User: The target is large ribosomal subunit protein bL25 from Thiotrichales: MANFVLKAEKREDLGTGASRRLRRAGKIPAVIYGGEKEAVSVLLDHDKVLHSTEDKAFFSSEITLDIDGKQEKVIIKALQRHPYKVKLIHADFMRV

The starting minibinder is: MDAVERAARRVAKYFETREQRRALERFKRLAQRLKRRLRRRGRRREAQEVINLFGAAAIRAALADDPGEEIRESMEEVRAVAQ

The two are predicted to dock like this:
Amino acid sequence: MANFVLKAEKREDLGTGASRRLRRAGKIPAVIYGGEKEAVSVLLDHDKVLHSTEDKAFFSSEITLDIDGKQEKVIIKALQRHPYKVKLIHADFMRV
Amino acid sequence: MDAVERAARRVAKYFETREQRRALERFKRLAQRLKRRLRRRGRRREAQEVINLFGAAAIRAALADDPGEEIRESMEEVRAVAQ
């Protein structure tokens, strides 16, 4: 039984170009969607997500997202990677 | 209110060009059309999946360097669900 826990923070301003600056600051933007709630944008620590992906179970396991102290159970549905660097661009998480 | 419409309105201000806003509008209308068709055919889970995918994609496109490309790819994903 894999136990993946990731910290996330809500992102309130989506602003043009902001995602590029955040990725340079070591954050990865992501969206959380599904269930009876509307989709929200969040930020996660890039290196922690990258290290979690080294365990293949990450892609088949429930993940606990700690969003500003509030936990949600999700699964990862999509992960956009940089085409030639070891770098993550964006992640999609679906609520379970 | 229509969940697809609500999701589109939440992010509309982040689409800066006319071309980007038109692309979002086309995606919204596609998602609304496919959702209604799926519901009529009794495919309610897939209709909800279209709603969910649209909401996630609208946010992702608002964040993207190339919102048009993100929307085009997301429209294909939504069409595949409704197939």
């Amino acid at each position: 039984m894999a136990n993946f826990v990731l910290k996330a923070e809500k992102r309130e301003d989506l602003g043009t170009g902001a995602s590029r600056r955040l990725r340079r600051a070591g954050k990865i933007p992501a969206v959380i969607y599904g269930g009876e709630k509307e989709a929200v944008s969040v930020l996660l620590d890039h290196d922690k997500v990258l290290h979690s992906t080294e365990d293949k179970a990450f892609f088949s396991s429930e993940i606990t997202l700690d969003i500003d102290g509030k936990q949600e159970k999700v699964i990862i549905k999509a992960l956009q990677r940089h085409p030639y660097k070891v770098k993550l661009i964006h992640a999609d998480f679906m609520r379970v | 209110m229509d969940a697809v419409e609500r999701a589109a309105r939440r992010v509309a201000k982040y689409f800066e060009t006319r071309e980007q806003r038109r692309a979002l509008e086309r995606f919204k209308r596609l998602a609304q059309r496919l959702k209604r068709r799926l519901r009529r055919r009794g495919r309610r889970r897939e209709a909800q999946e279209v709603i969910n995918l649209f909401g996630a994609a609208a946010i992702r496109a608002a964040l993207a360097d190339d919102p048009g490309e993100e929307i085009r790819e997301s429209m294909e994903e939504v069409r595949a669900v409704a197939q």

Model: All structures and binding outcomes here are computed predictions, not measurements.

User: The binder's Arg6 forms a salt bridge with target Glu38, Asn52 rests on target Tyr33 and Gly34, and Ile59 covers target Val31, Ala39, Val40 and Ser41. Verdict on the swaps Arg6→Lys, Asn52→Trp and Ile59→Phe?

Model: Predicted to be very detrimental. The variant has no reliable placement on the target. Two large rings may crowd the interface, though no swap can be blamed individually.

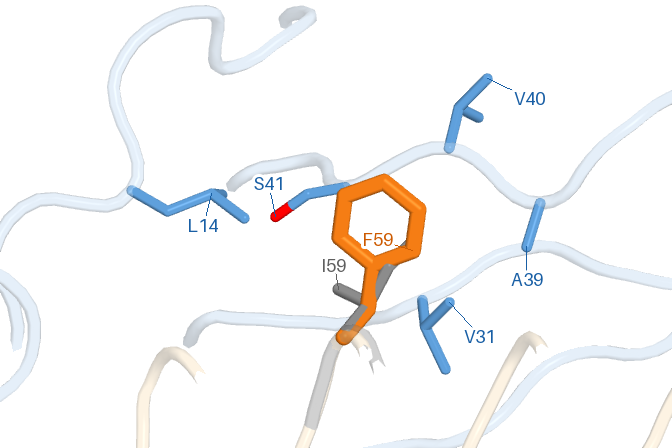
Ile59→Phe overlaid on the baseline pose near target Val31 and Ala39, with the old side chain gray, the new orange and target residues blue. The close-ups each come from a single predicted structure, whose polar contacts are dashed; a bond that most other predictions lack is treated as absent in the text.

User: Binder Gly55 grazes target Ala39, a helical turn from Asn52. Does Asn52→Met with Gly55→Leu give the target a stronger partner?

Model: No, a far weaker one is predicted, with no dependable binding pose. Leucine may need room that glycine's site lacks.

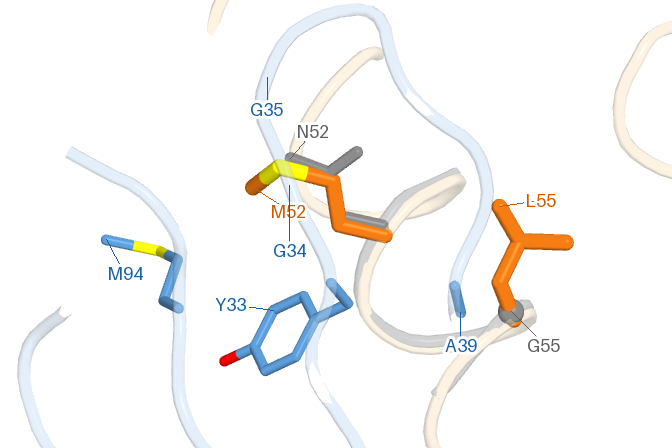
Asn52→Met and Gly55→Leu overlaid on the baseline pose near target Tyr33, Gly34 and Ala39.

User: Binder Leu53 brushes target Tyr33, and binder Leu63 lies against target Leu14. Is binding enhanced by Leu53→Ile, Ile59→Thr and Leu63→Arg?

Model: No, predicted binding is greatly diminished, and the docking is uncertain. Making two hydrophobic contact residues polar probably costs packing.

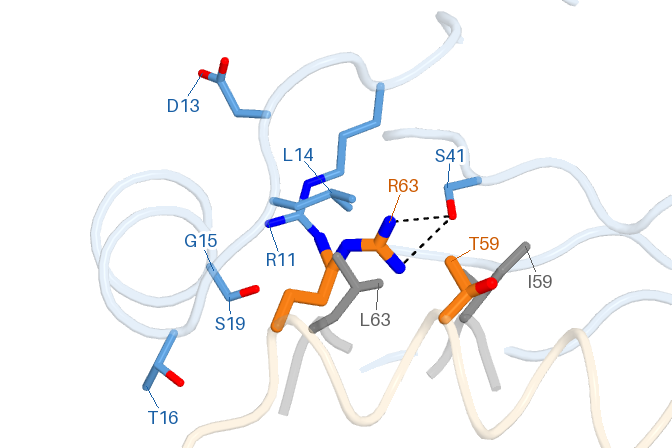
Leu63→Arg and Ile59→Thr with target Arg11, Leu14 and Ser41.

User: Unlike Leu63, binder Gln48 and Val78 have no steady target contact. Verdict on Gln48→Ile, Leu63→Ile and Val78→Ile?

Model: Beneficial in the prediction, so all three enter the baseline. Ile63 still meets target Leu14 and adds target Pro29 and His90. That broader packing may explain the gain, although the other swaps could contribute.

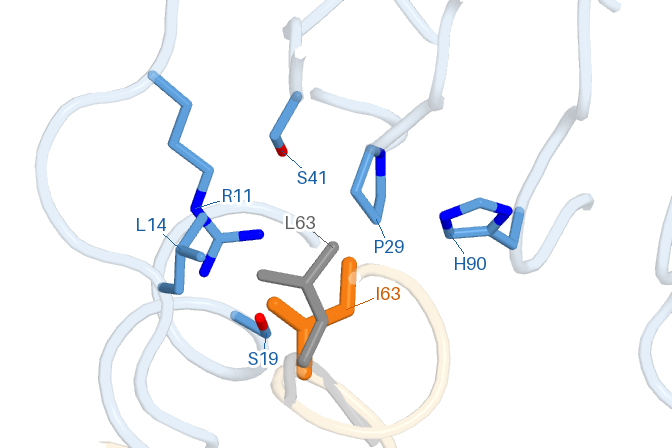
Leu63→Ile with target Leu14, Pro29 and His90.

User: Binder Ala12 has no steady contact, while Ile63 has that packing. Do Ala12→Glu and Ile63→Asp make a stronger partner?

Model: Yes, a far stronger one is predicted, and both join the baseline. Asp63 forms a salt bridge with target Arg11 and hydrogen-bonds to the backbone of target Gly15. It also rests against target Ser19, bonding to it through its own backbone. Binder Ala62 now meets target Leu14 and makes backbone-to-backbone hydrogen bonds with target Gly15 and Thr16.

The short carboxylate plausibly anchors the end of the binder's third helix against this target loop. Glu12 makes no steady contact, but its contribution isn't isolated.

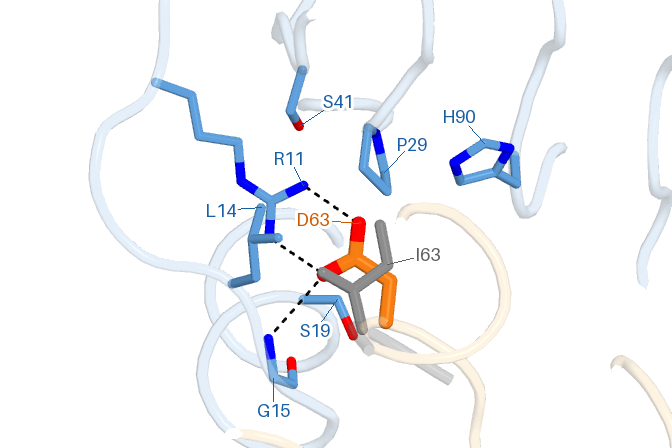
Ile63→Asp with target Arg11, Gly15 and Ser19.

User: Binder Arg6 pairs with target Glu38, and the backbone of binder loop residue Ala64 hydrogen-bonds to target Thr16. Is binding enhanced by Arg6→Lys with Ala64→Pro?

Model: No, modelled binding drops sharply, and no convincing pose emerges. Proline lacks an amide hydrogen and restricts the backbone, so it may distort the loop. Lysine may also reach target Glu38 less well.

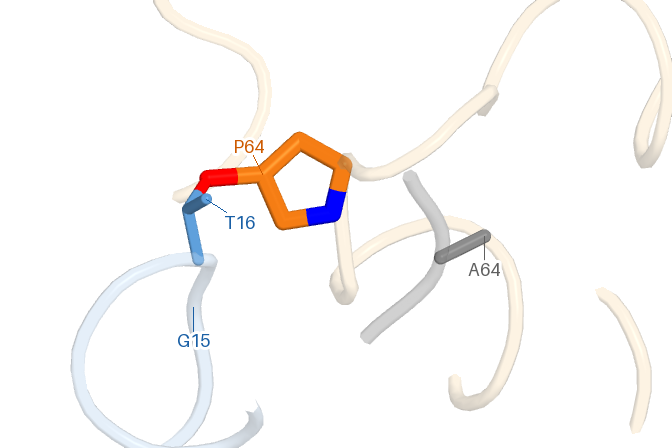
Ala64→Pro with target Gly15 and Thr16.

User: Binder Arg10 forms a salt bridge with target Glu38 and bonds to target Ala39's backbone, while Asp63 holds target Arg11. Verdict on Arg10→Glu with Asp63→Thr?

Model: Strongly detrimental, as computed. Glu10 has no steady contact and may be repelled by target Glu38. Thr63 touches target Leu14 and bonds through its backbone to target Ser19 and Arg23, while binder Ala62 loses its bond to target Thr16. Losing two salt bridges probably outweighs the added contacts.

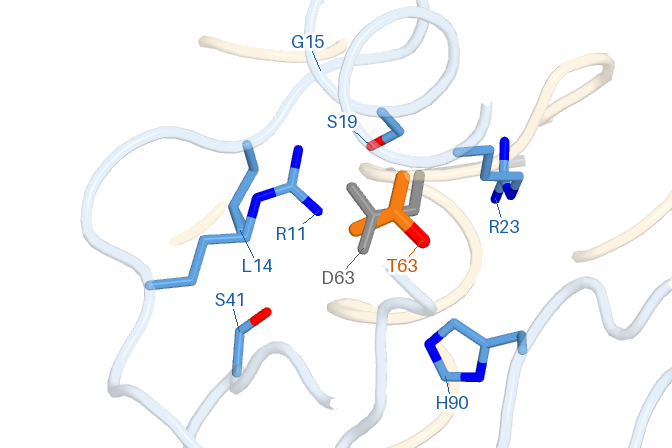
Asp63→Thr with target Arg11, Leu14, Ser19 and Arg23.

User: Binder Ala56 sits against target Val31 and Tyr33, and binder Leu53 skims that tyrosine. Do Leu53→Phe and Ala56→Leu make a stronger partner?

Model: No, a weaker one is expected. Phe53 makes no steady contact. Leu56 keeps alanine's partners and reaches target Asp92, but binder Ile59 loses target Val40 and binder Ala62 loses its packing against target Leu14. The added bulk may prop the helix away.

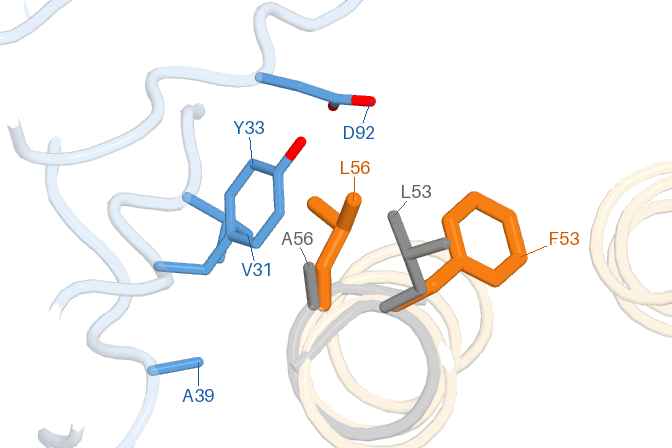
Ala56→Leu and Leu53→Phe with target Val31, Tyr33 and Asp92.

User: Binder Ala7, Met75 and Ile78 lack steady target contacts. Is binding enhanced by Ala7→Gly, Met75→Glu and Ile78→Val?

Model: No, predicted binding is essentially unaltered, and the baseline stays. The replacements also remain off the interface, which probably explains the tolerance.

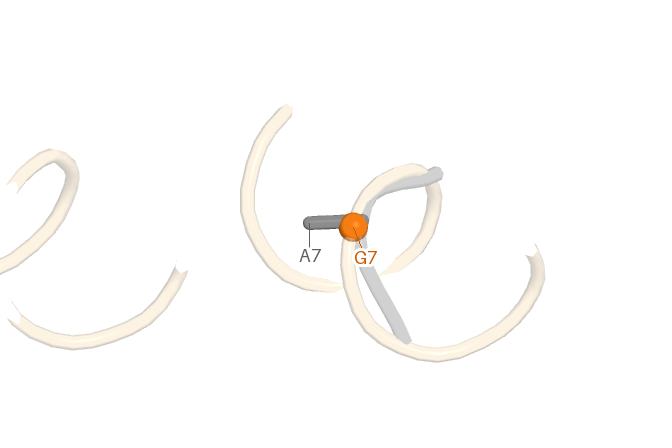
Ala7→Gly, with no target residue close enough to draw.

User: Binder Glu70 hydrogen-bonds to target Gln80, and Ala56 meets target Val31 and Tyr33. Verdict on Ala56→Gly with Glu70→Pro?

Model: Detrimental, by prediction. Gly56 hardly reaches the target, and Pro70 loses the hydrogen bond. Binder Tyr14, Asn52 and Ile59 each shed a contact too. Alanine's methyl likely fills a useful space, and both replacements can destabilize helices.

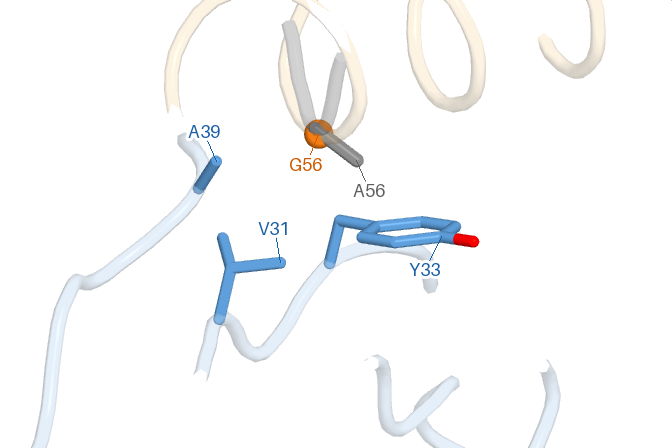
Ala56→Gly with target Val31, Tyr33 and Ala39.

User: With Ala56 facing target Val31 and Asp63 paired with target Arg11, do Ala56→Tyr and Asp63→Tyr make a stronger partner?

Model: No, the modelled partner is much weaker and cannot be placed reliably. Tyrosine is probably too large for either site, and it removes the charge at 63.

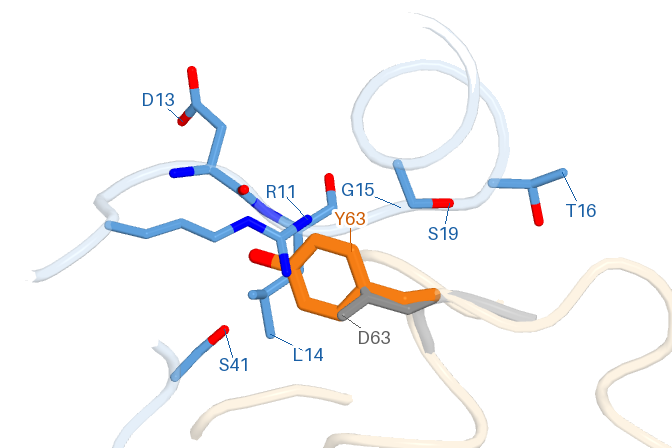
Asp63→Tyr overlaid on the baseline pose near target Arg11, Gly15 and Ser19.

User: Binder Arg10 holds target Glu38 and Ala39, and Ala56 supplies a small hydrophobic contact. Is binding enhanced by Arg10→Ile with Ala56→Ser?

Model: No, computed binding is greatly diminished. Ile10 only grazes target Glu38, while Ser56 still meets target Val31 and Tyr33. Losing arginine's bonds is the likelier cause, though burying a hydroxyl could also cost something.

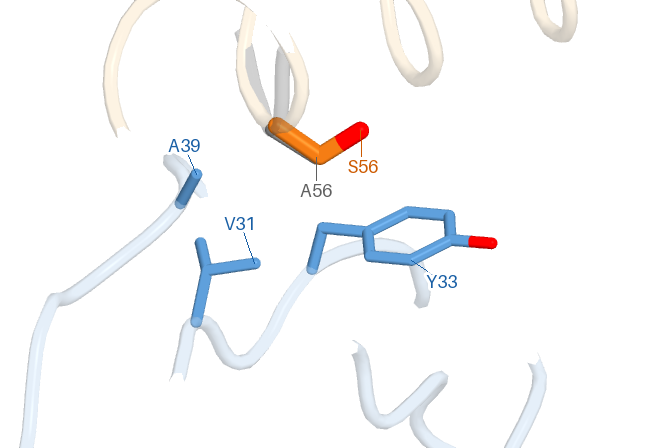
Ala56→Ser with target Val31, Tyr33 and Ala39.

User: Binder Lys13, Arg39 and Glu73 make no lasting target contacts. Verdict on Lys13→Arg, Arg39→Glu and Glu73→Arg?

Model: Neutral in the prediction, so none is kept. Arg13 brushes target Asp13, Arg73 brushes target Gln80, and Glu39 stays clear. Binder Asp63 gains a backbone bond to target Arg23, but these additions seem too marginal to matter.

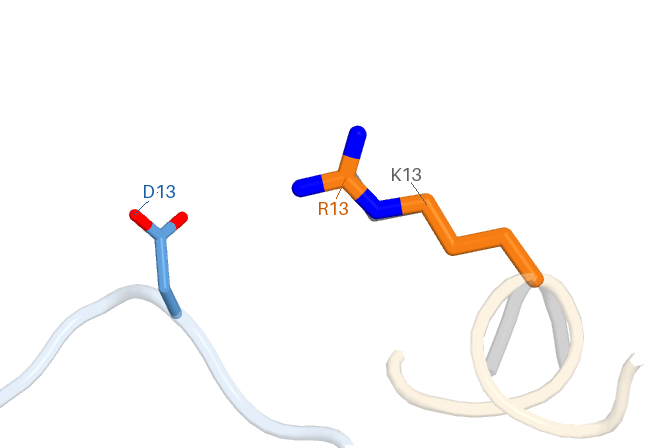
Lys13→Arg with target Asp13.

User: Binder Asn52 rests on target Tyr33. Binder Arg60 lies against target His90 and forms a salt bridge with target Asp92. Do Asn52→Ser and Arg60→Asn make a stronger partner?

Model: No, a far weaker one is predicted, without a trustworthy pose. Both side chains shorten, and neutral asparagine probably cannot replace arginine's reach or charge.

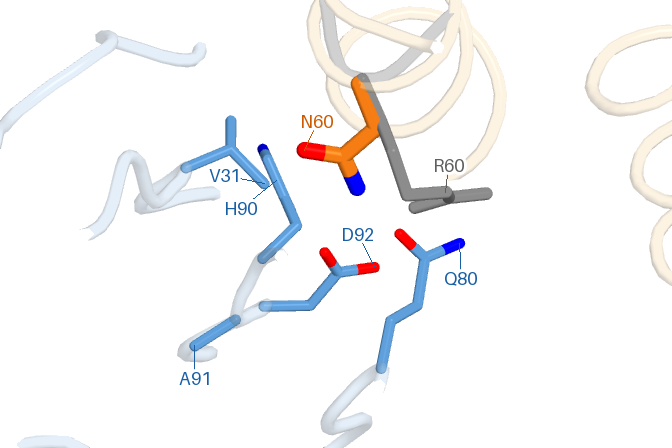
Arg60→Asn overlaid on the baseline pose near target His90 and Asp92.

User: Binder Arg10 and Asp63 carry salt bridges, and Ile59 covers target Val31, Ala39 and Val40. Is binding enhanced by Arg10→Met, Ile59→Val and Asp63→Glu?

Model: No, expected binding falls steeply, and the placement is unresolved. Glutamate keeps the charge but may be too long. Losing Arg10 or trimming Ile59 could equally be responsible.

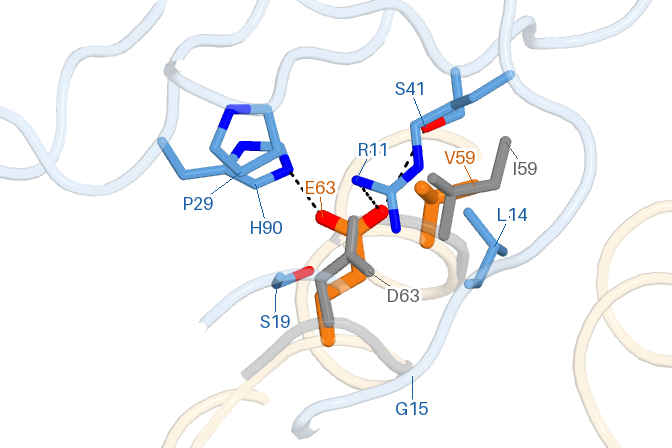
Asp63→Glu and Ile59→Val with target Arg11, Ser19 and Val31.

User: Binder Arg22 and Ile48 have no steady contacts, whereas Asp63 engages target Arg11, Gly15 and Ser19. Verdict on Arg22→Glu, Ile48→Gln and Asp63→Leu?

Model: Predicted to be severely detrimental. Glu22 stays off the interface, Gln48 touches target Glu36, and Leu63 meets only target Leu14. Binder Ala62 loses its packing and both backbone bonds, suggesting that aspartate holds its neighbor in place too.

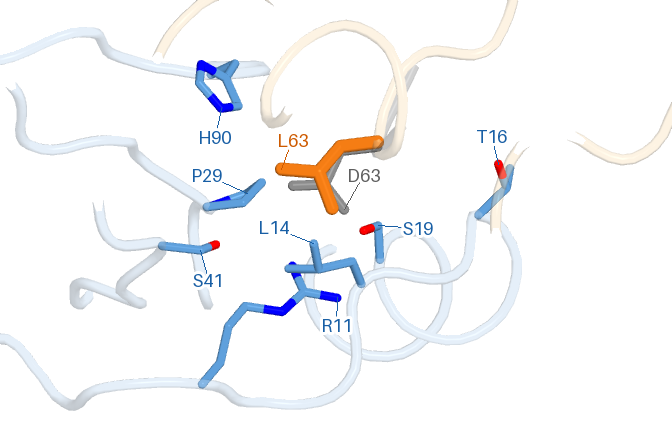
Asp63→Leu with target Arg11, Leu14 and Ser19.

User: Binder Arg10, Asn52 and Ala64 contact target Glu38, Tyr33 and Thr16, respectively. Do Arg10→Val, Asn52→Thr and Ala64→Tyr make a stronger partner?

Model: No, a much weaker one, as modelled. Thr52 and Tyr64 preserve the old contacts, and Tyr64 adds target His90. However, Val10 makes no steady contact and binder Glu70 loses target Gln80. Those lost polar bonds probably dominate.

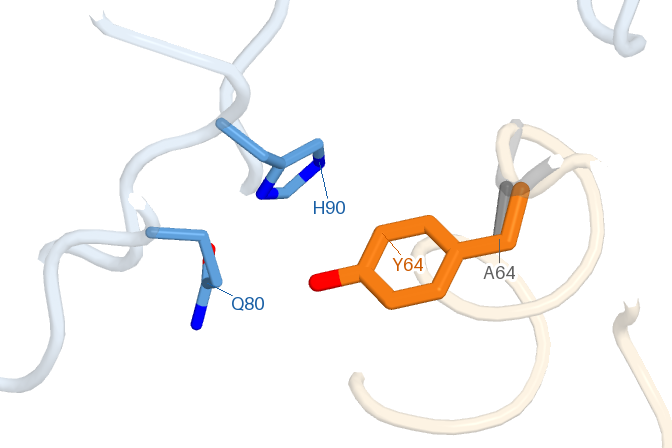
Ala64→Tyr with target Gln80 and His90.

User: Binder Tyr14 lies over target Leu14 and Gly15, Leu53 skims target Tyr33, and Ile59 covers the patch around target Val31. Is binding enhanced by Tyr14→Arg, Leu53→Gln and Ile59→Met?

Model: No, predicted binding is much diminished. Met59 keeps isoleucine's partners, but Arg14 scarcely reaches target Leu14 and Gln53 has no steady contact. The binder shifts, and its Ala62 and Asp63 lose some contacts. Tyrosine's ring may help brace the target loop.

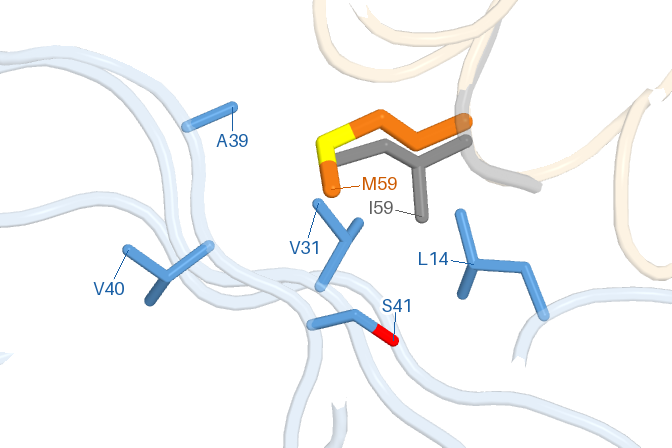
Ile59→Met with target Val31, Ala39 and Val40.

User: Which design is best overall?

Model: The baseline carrying Ala12→Glu, Gln48→Ile, Leu63→Asp and Val78→Ile has a confidently modelled interface and far better predicted binding than the start. Its sequence is: MDAVERAARRVEKYFETREQRRALERFKRLAQRLKRRLRRRGRRREAIEVINLFGAAAIRAADADDPGEEIRESMEEIRAVAQ

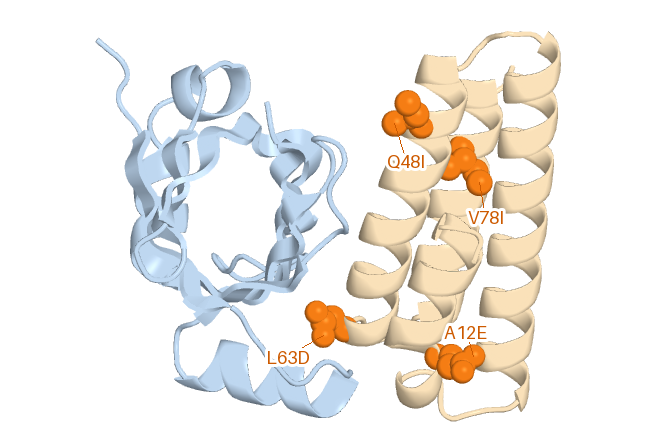
The final complex, with the target pale blue, the binder pale orange and side chains changed from the start as orange spheres.

User: What does this target want from a binder?

Model: The predictions favor aspartate at binder position 63, pairing with target Arg11 while the binder backbone at 62 to 64 bonds to target Gly15, Thr16 and Ser19. They also favor arginines at binder positions 6 and 10 for target Glu38, and at 60 for target Asp92. Binder Asp65 and Glu70 add polar links to target Arg20 and Gln80.

Against the target's strands, the preferred binder residues are asparagine at 52, a small alanine at 56 and isoleucine at 59, while tyrosine at 14 covers target Leu14.

Variants fare worse in prediction when they replace Asp63 or those arginines, add bulk at 52, 55, 56 or 59, shrink 56 to glycine, or put proline at 64 or 70. Because the swaps come in groups, each single-position preference remains an inference.